# Minibinder replacements against the flagellar protein FliS

The binder covers a helical face of FliS from Planctomycetota, where leucines and aromatic side chains form a hydrophobic strip bordered by charged residues. All structures and outcomes here come from computation, not from experiment.

Target sequence: MSTNLNREYLEARVQTANSAQLHLMLLDGALRFGREAEKAVLRQDELAAHPALMRTLDIVEELLVGVKDQKTDLNAKLAKLYEFVYARLTSVYVNLDKQLMADALRVLEFQRETWRQACEKLTTEARDESAAAKPATKTAAPKPHLGGSPVTTPGLTLEA

Starting binder: MSDLRKKLKSMSPEDAIEYLSDRIIAVVEGDDDDGELLEDFREMSESEANKLFVEFLVEALRQ

Computed backbone of the complex, before any changes:
Amino acid sequence: MSTNLNREYLEARVQTANSAQLHLMLLDGALRFGREAEKAVLRQDELAAHPALMRTLDIVEELLVGVKDQKTDLNAKLAKLYEFVYARLTSVYVNLDKQLMADALRVLEFQRETWRQACEKLTTEARDESAAAKPATKTAAPKPHLGGSPVTTPGLTLEA
Amino acid sequence: MSDLRKKLKSMSPEDAIEYLSDRIIAVVEGDDDDGELLEDFREMSESEANKLFVEFLVEALRQ
């Protein structure tokens, strides 16, 4: 019997949410290193700025590669934002310009918030559709055993 | 703000994303001196601008 249509539909919805989550994870990483770079740029600390900028540029390049693997018109449109960020950051690498750094981060921050909200909507929709289809609530997080509380072993901290 | 939203809804979601992206870049570069559409965007809170972008992004991803 063909229950494959329902499964394929649910799988496609989950894949869309997972792909968006990956994009968000890249944006989070770019912002983490980008903010580190900004702090160094504000201090004009080239030794600290360059490694953080390189990590940020690597991640922005990964975002660019991901959208330029053009399966949709959407990806082509998004590439414009990451090309802008990339160009700003390569200039900052050369000149430690505080304004160009702020420009790049402003765009990344906007994108991260946009994708955070999009992921939330997509994940909520996928979960609601899955819950409506599933009879049981087996959503307990995959967890270690019950004895995972380290607070109950104070003998390790006793030194008399 | 209703003029901007009406303009965006007359486009495909992907074209709306491009329009919003172009305006974000222009605002960041400090080159936003033209029509009432820019005026509407400038008067809009950043949170409201994100909501518009999210709306069209989610619609595009559902396609």
């Amino acid at each position: 019997m063909s229950t494959n249509l329902n499964r394929e539909y649910l799988e496609a919805r989950v894949q869309t949410a997972n792909s968006a989550q990956l994009h968000l994870m890249l944006l989070d990483g770019a912002l983490r290193f980008g903010r580190e770079a900004e702090k160094a740029v504000l201090r004009q600390d080239e030794l600290a700025a360059h490694p953080a900028l390189m990590r940020t540029l690597d991640i922005v390049e990964e975002l660019l590669v991901g959208v330029k693997d053009q399966k949709t018109d959407l990806n082509a449109k998004l590439a414009k934002l990451y090309e802008f960020v990339y160009a700003r950051l390569t200039s900052v690498y050369v000149n430690l310009d505080k304004q160009l750094m702020a420009d790049a981060l402003r765009v990344l921050e906007f994108q991260r918030e946009t994708w955070r909200q999009a992921c939330e909507k997509l994940t909520t929709e996928a979960r609601d559709e899955s819950a409506a289809a599933k009879p049981a609530t087996k959503t307990a997080a995959p967890k270690p055993h019950l004895g995972g509380s380290p607070v109950t072993t104070p003998g390790l901290t006793l030194e008399a | 703000m209703s003029d901007l939203r009406k303009k965006l809804k007359s486009m495909s979601p992907e074209d709306a994303i491009e329009y919003l992206s172009d305006r974000i870049i222009a605002v960041v570069e400090g080159d936003d001196d033209d029509g009432e559409l820019l005026e509407d965007f400038r008067e809009m809170s950043e949170s409201e601008a994100n909501k518009l972008f999210v709306e069209f992004l989610v619609e595009a991803l559902r396609q």

Binder helix 2 lies along the target's Lys77, Leu81 and Phe84, while helix 4 crosses Phe110, Thr114 and Trp115. Arg13 and all residues numbered above 63 belong to FliS; the others belong to the binder. Each mutant is built on and compared with the template, the best design so far.

## Ser21 to Asp, Lys51 to Glu, Leu57 to Phe

Ser21 rests on Leu81, Lys51 grazes Gln117, and Leu57 packs against Leu74 and Trp115. The affinity prediction is a steep decline from the template. No reliable pose emerges, so new contacts cannot be read. A charge beside Leu81 and extra bulk at 57 are both plausible causes.

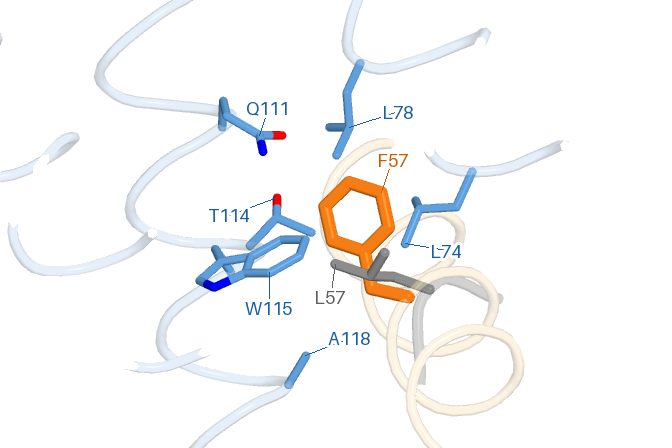
Leu57 to Phe near Leu74 and Trp115, with the old side chain gray, the new one orange and target residues blue. These views use one predicted model apiece and draw its polar contacts as dashes; the text counts only contacts that most of the models share.

## Ser21 to Asn, Ile24 to Val, Asn50 to Gln, Phe53 to Tyr

Ser21 touches Leu81 and Ile24 touches Phe110. Asn50 hydrogen-bonds to Thr114 and the Phe110 backbone, and Phe53 sits among Leu78, Leu81, Phe110 and Thr114. The takeaway is that predicted binding improves, and all four replacements enter the template.

Asn21 hydrogen-bonds to the Lys77 backbone, Val24 adds Val107, and Gln50 keeps the old bonds while packing on Thr114. Tyr53 gives up the leucines but bonds to Gln111. Polar groups finding partners within the hydrophobic strip may explain the gain, though no single replacement can be credited.

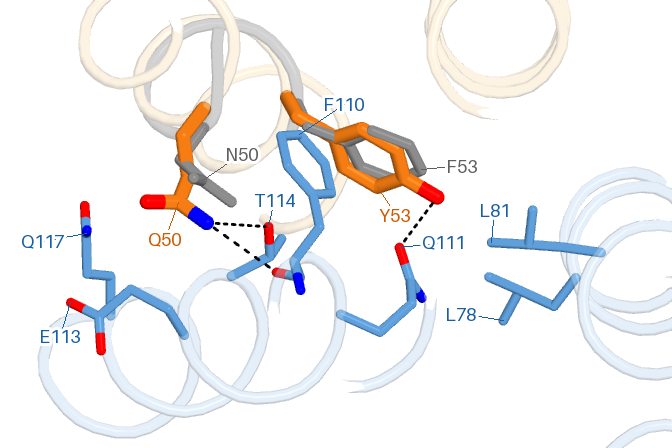
Asn50 to Gln and Phe53 to Tyr beside Phe110, Gln111 and Thr114.

## Val28 to Asp, Glu46 to Leu, Leu57 to Phe

Val28 nestles among Phe84, Asp103, Arg106 and Val107. Glu46 touches Phe110, and Leu57 meets Leu74, Trp115 and Ala118. The modelled interaction loses much of the template's strength. Leu46 keeps Phe110 and Phe57 spreads toward Leu78 and Gln111, but Asp28 holds no stable contact. A carboxylate probably suits this partly hydrophobic site near Asp103 poorly.

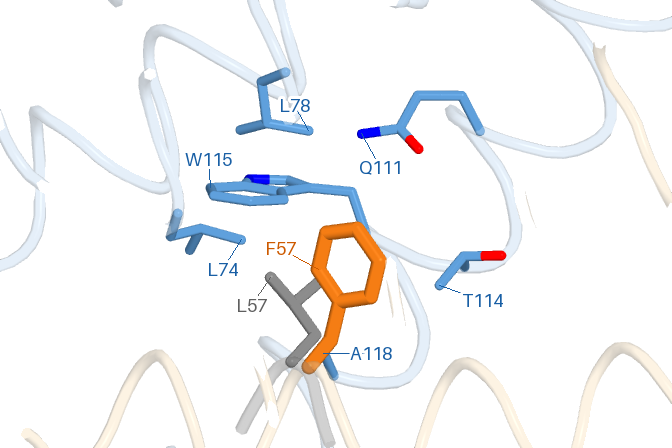
Leu57 to Phe among Leu74, Leu78, Gln111 and Trp115.

## Asn21 to Asp, Leu57 to Met, Arg62 to Ala

Asn21 bonds to the Lys77 backbone, Leu57 packs on Leu74 and Trp115, and Arg62 pairs with Glu125 beside Arg13. The predicted binding verdict is unfavorable. Met57 retains both of those neighbors, but Ala62 loses the salt bridge and Asp21 loses the backbone bond, likely because it lacks asparagine's amide donor.

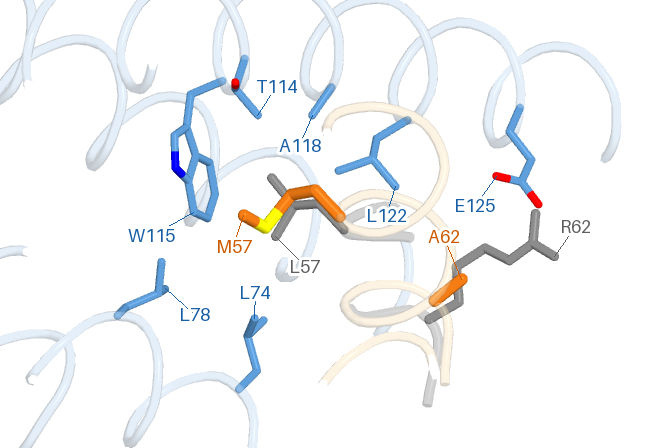
Leu57 to Met and Arg62 to Ala, with Leu74, Trp115 and Glu125.

## Ile17 to Val, Glu29 to Asp, Ala49 to Thr, Gln50 to Met

Ile17 brushes Leu74 and Lys77, Glu29 touches Phe84 and pairs with Arg88, Ala49 grazes Phe110, and Gln50 bonds to Phe110 and Thr114. When this mutant is modelled, the complex is strongly destabilized. Val17 packs on Leu74, Asp29 keeps its salt bridge, and Thr49 has no lasting contact. Met50 packs as glutamine did but cannot make its hydrogen bonds, a likely cost. Asn21's bond also disappears.

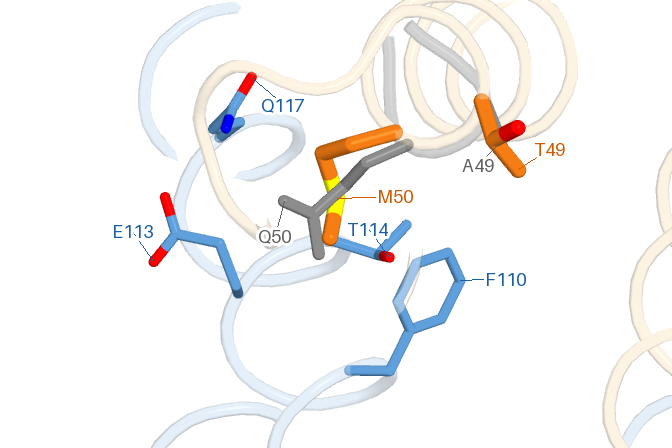
Gln50 to Met and Ala49 to Thr near Phe110, Glu113 and Thr114.

## Val27 to Tyr, Val28 to His, Tyr53 to Val

Val27 skims Arg106, Val28 fills the site by Val107, and Tyr53 bonds to Gln111. Predicted affinity falls far below the template's. Tyr27 finds no partner, His28 bonds to Arg106 but leaves Phe84, Asp103 and Val107, and Val53 loses Gln111. One new hydrogen bond apparently cannot repay these losses.

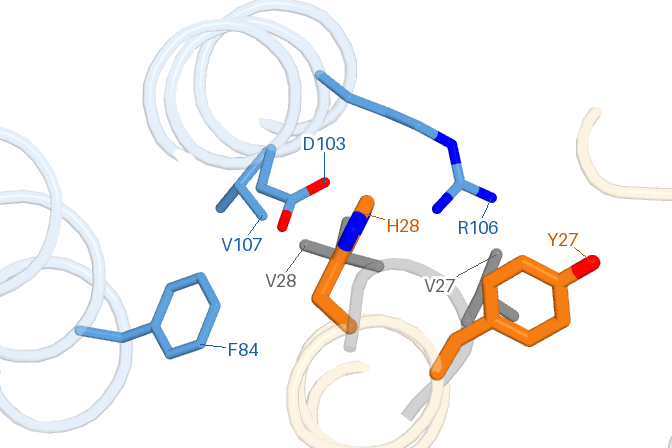
Val28 to His and Val27 to Tyr beside Asp103, Arg106 and Val107.

## Glu46 to Asn, Tyr53 to Leu, Leu57 to Ala, Arg62 to Leu

Glu46 and Tyr53 touch Phe110, with Tyr53 also bonding to Gln111. Leu57 spans Leu74, Trp115 and Ala118, and Arg62 pairs with Glu125. In the prediction, binding deteriorates. Asn46 and Leu53 keep Phe110, but the Gln111 bond is gone, Ala57 reaches only Trp115, and Leu62 trades its salt bridge for Leu122. Thinner packing and lost polar pairs probably add up.

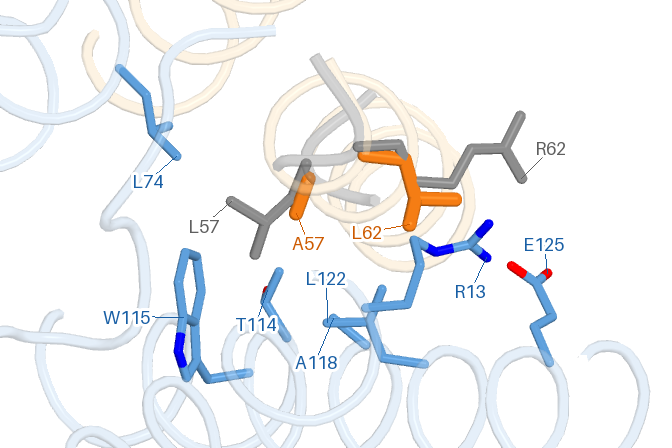
Arg62 to Leu and Leu57 to Ala, with Trp115, Leu122 and Glu125.

## Glu18 to Trp, Val27 to Thr, Glu29 to Ser, Tyr53 to Phe

Glu18 pairs with Lys77 and Lys80, Val27 grazes Arg106, Glu29 pairs with Arg88, and Tyr53 bonds to Gln111. This variant's computed interaction is weaker than the template's. Trp18 merely leans on the lysines, Thr27 makes no steady contact, Ser29 keeps only Phe84, and Phe53 lacks the hydroxyl for Gln111. Any of the lost polar links could contribute.

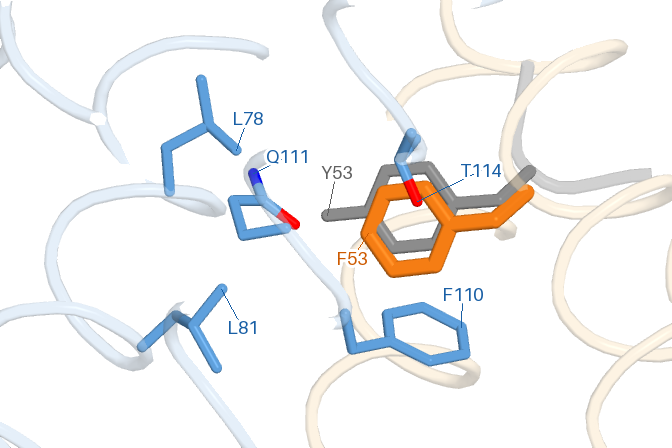
Tyr53 to Phe beside Phe110, Gln111 and Thr114.

## Arg23 to Tyr, Glu29 to Thr, Val58 to Ile

Arg23 has no regular target contact, Glu29 meets Phe84 and Arg88, and Val58 packs on Ala118 and Lys121. Here the predicted verdict is favorable, and all three replacements join the template.

Tyr23 stays off the target, Thr29 keeps Phe84 without the salt bridge, and the longer Ile58 reaches Leu122. Extra hydrophobic packing may help, but its share is not isolated. The Arg88 pairing appears dispensable.

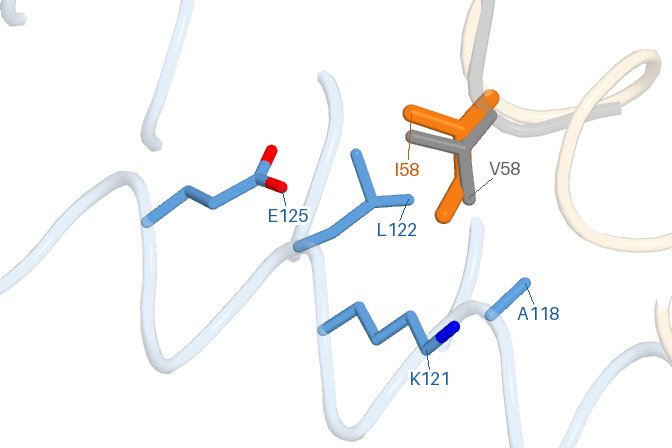
Val58 to Ile next to Ala118, Lys121 and Leu122.

## Glu18 to Leu, Ile25 to Leu, Leu57 to Thr

Glu18 pairs with Lys77 and Lys80, Ile25 covers Leu81 and Phe84, and Leu57 bridges Leu74 and Trp115. The modelled complex is greatly destabilized. Leu25 keeps its neighbors and adds Lys80, but Leu18 forms no salt bridges and Thr57 misses Leu74. Threonine is probably too short and polar for this site.

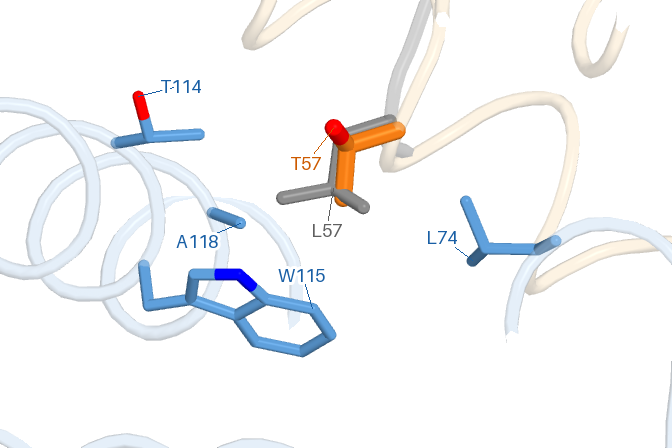
Leu57 to Thr near Leu74 and Trp115.

## Asn21 to Asp, Tyr23 to Met, Ile25 to Val, Val27 to Leu

Asn21 bonds to Lys77, Tyr23 is off the interface, Ile25 covers Leu81 and Phe84, and Val27 brushes Arg106. Computed affinity drops sharply from the template. Met23 and Leu27 change little at the interface, while Asp21 loses the backbone bond and Val25 loses Leu81. More charge and less hydrophobic cover around Leu81 are the likely problem.

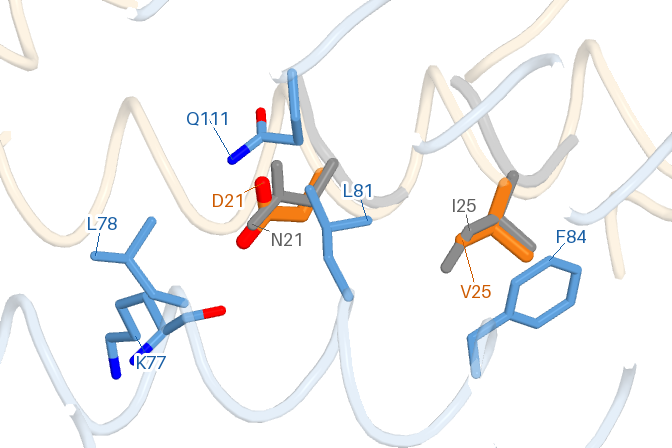
Asn21 to Asp and Ile25 to Val beside Lys77, Leu81 and Phe84.

## Glu14 to Gln, Lys51 to Ile, Leu57 to Ala

Glu14 touches Leu74 and the like-charged Asp73, Lys51 skims Gln117, and Leu57 packs on Leu74 and Trp115. The takeaway from the model is poorer binding. Gln14 removes the like-charge pairing and Ile51 remains marginal, but Ala57 only grazes Leu74. The lost packing probably outweighs any electrostatic relief.

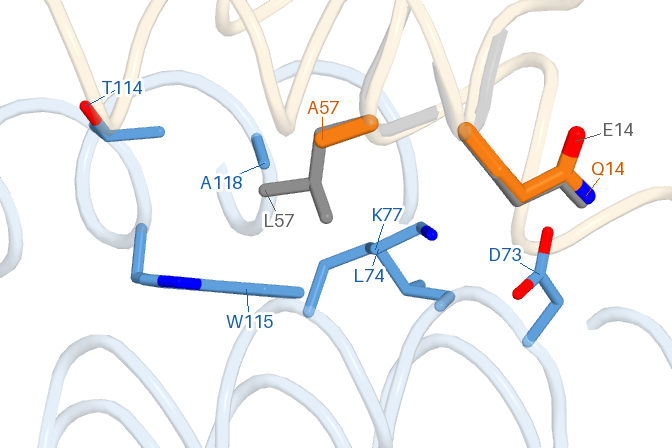
Glu14 to Gln and Leu57 to Ala, with Asp73, Leu74 and Trp115.

## Asp3 to Lys, Val28 to Ala, Asp33 to Glu, Ile58 to Val

Asp3 and Asp33 are off the interface, Val28 touches Asp103, Arg106 and Val107, and Ile58 touches Ala118, Lys121 and Leu122. The predicted interaction keeps about the template's strength, and the template is unchanged. Lys3 and Glu33 stay clear of the target. Ala28 retains only Arg106, but Val24 picks up Val107, perhaps compensating. Val58 now reaches Leu122 too, so that contact does not require isoleucine.

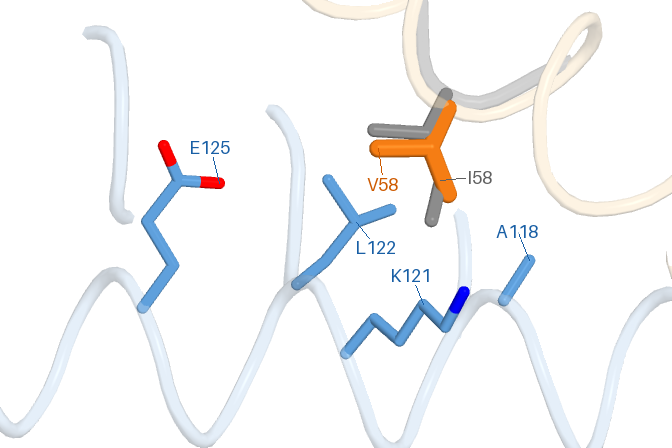
Ile58 to Val next to Ala118, Lys121 and Leu122.

## Ile25 to Ala, Val54 to Leu, Leu57 to Tyr, Arg62 to Lys

Ile25 covers Leu81 and Phe84, Val54 meets Thr114, Gln117 and Ala118, Leu57 meets Leu74 and Trp115, and Arg62 pairs with Glu125. The computed binding verdict is strongly unfavorable. Lys62 preserves the salt bridge, but Ala25 loses Leu81 and Leu54 loses Thr114. Tyr57 leaves Leu74 and bonds to Gln111 in place of Tyr53, suggesting that the two rings compete.

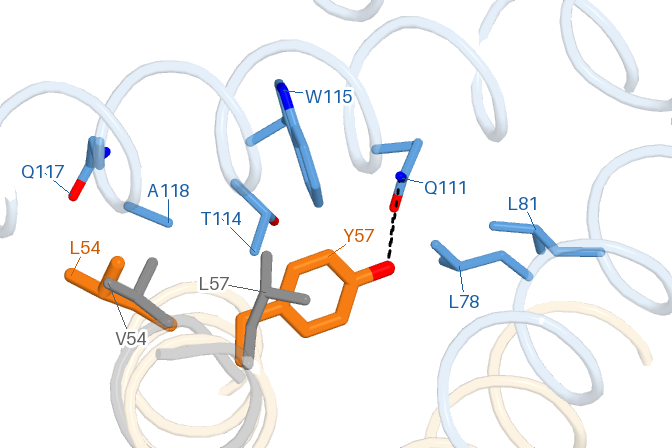
Leu57 to Tyr and Val54 to Leu among Gln111, Thr114 and Trp115.

## Ile17 to Tyr, Val54 to Lys, Leu57 to Glu

Ile17 brushes Leu74 and Lys77, Val54 lies on Thr114, Gln117 and Ala118, and Leu57 on Leu74 and Trp115. Modelling this mutant leaves the complex severely destabilized. It has no dependable pose, so the cause is uncertain, but burying two charges in the hydrophobic strip would be costly.

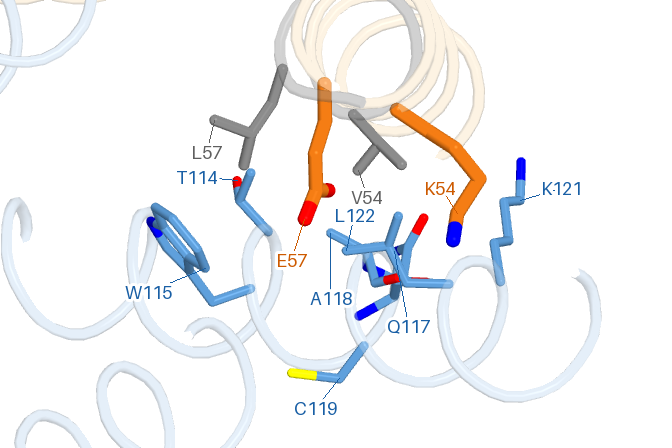
Val54 to Lys and Leu57 to Glu, laid onto the template's pose near Thr114, Trp115 and Ala118.

## Glu14 to Leu, Val24 to Ile, Val27 to Asp, Val28 to Asn

Glu14 touches Asp73 and Leu74, Val24 touches Phe110, Val27 grazes Arg106, and Val28 meets Asp103, Arg106 and Val107. Expected affinity shows a large decline from the template. Leu14 keeps its packing, Ile24 adds Val107, and Asp27 pairs with Arg106, while Asn28 retains only Arg106. Alanine lost the same contacts without predicted harm, so asparagine's polarity may matter; contacts alone do not explain the drop.

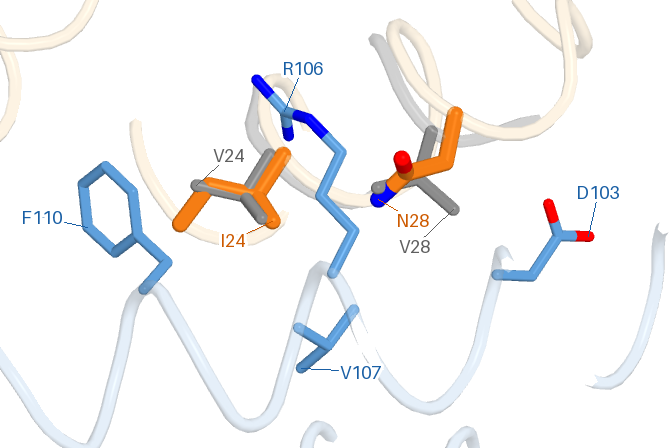
Val28 to Asn and Val24 to Ile beside Arg106, Val107 and Phe110.

## Glu18 to Gln, Asn21 to Ile, Tyr53 to Arg, Ile58 to Val

Glu18 pairs with Lys77 and Lys80, Asn21 bonds to Lys77, Tyr53 packs on Phe110 and Thr114 and bonds to Gln111, and Ile58 reaches Leu122. Predicted binding deteriorates. Gln18 and Ile21 touch Lys77 without the polar links, Val58 loses Leu122, and Arg53 makes only glancing contact. Gln50 also leaves Phe110, suggesting that the ring at 53 helps organize this region.

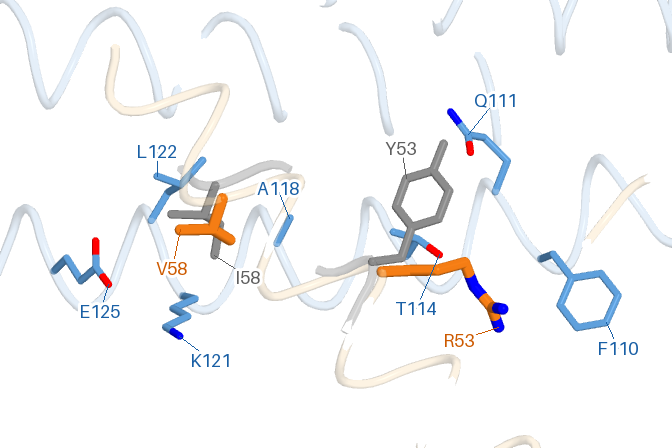
Ile58 to Val and Tyr53 to Arg, with Phe110, Thr114 and Leu122.

## What the predictions favor against FliS

The best design carries Asn21, Tyr23, Val24, Thr29, Gln50, Tyr53 and Ile58. It has a confidently modelled interface and is predicted to bind far better than the start.

Final binder: MSDLRKKLKSMSPEDAIEYLNDYVIAVVTGDDDDGELLEDFREMSESEAQKLYVEFLIEALRQ

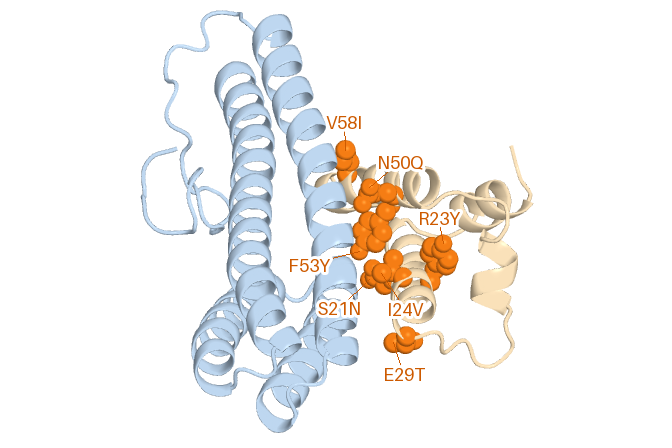
The final complex, with FliS pale blue, the binder pale orange and side chains that differ from the start as orange spheres.

Because replacements came in groups, these preferences are inferences. The predictions favor aliphatic side chains along the hydrophobic strip: leucine at 57 against Leu74 and Trp115, isoleucine at 25 over Leu81 and Phe84, valine at 54, and isoleucine or valine at 58. Position 28 suits a small nonpolar residue, valine or alanine.

Within that packing, they favor neutral hydrogen-bonding groups: Asn21 for the Lys77 backbone, Gln50 for the Phe110 backbone, and Tyr53 for Gln111. At the edges, Glu18 complements Lys77 and Lys80, and Arg62 complements Glu125, while position 29 needs no charge.

The predictions argue against aspartate at 21, polar or charged groups at 28, shortening Ile25, and giving up the tyrosine at 53. Above all, they favor leaving Leu57 alone, since every mutant that changes it, whether to a smaller, aromatic, flexible or charged residue, is predicted to bind more weakly.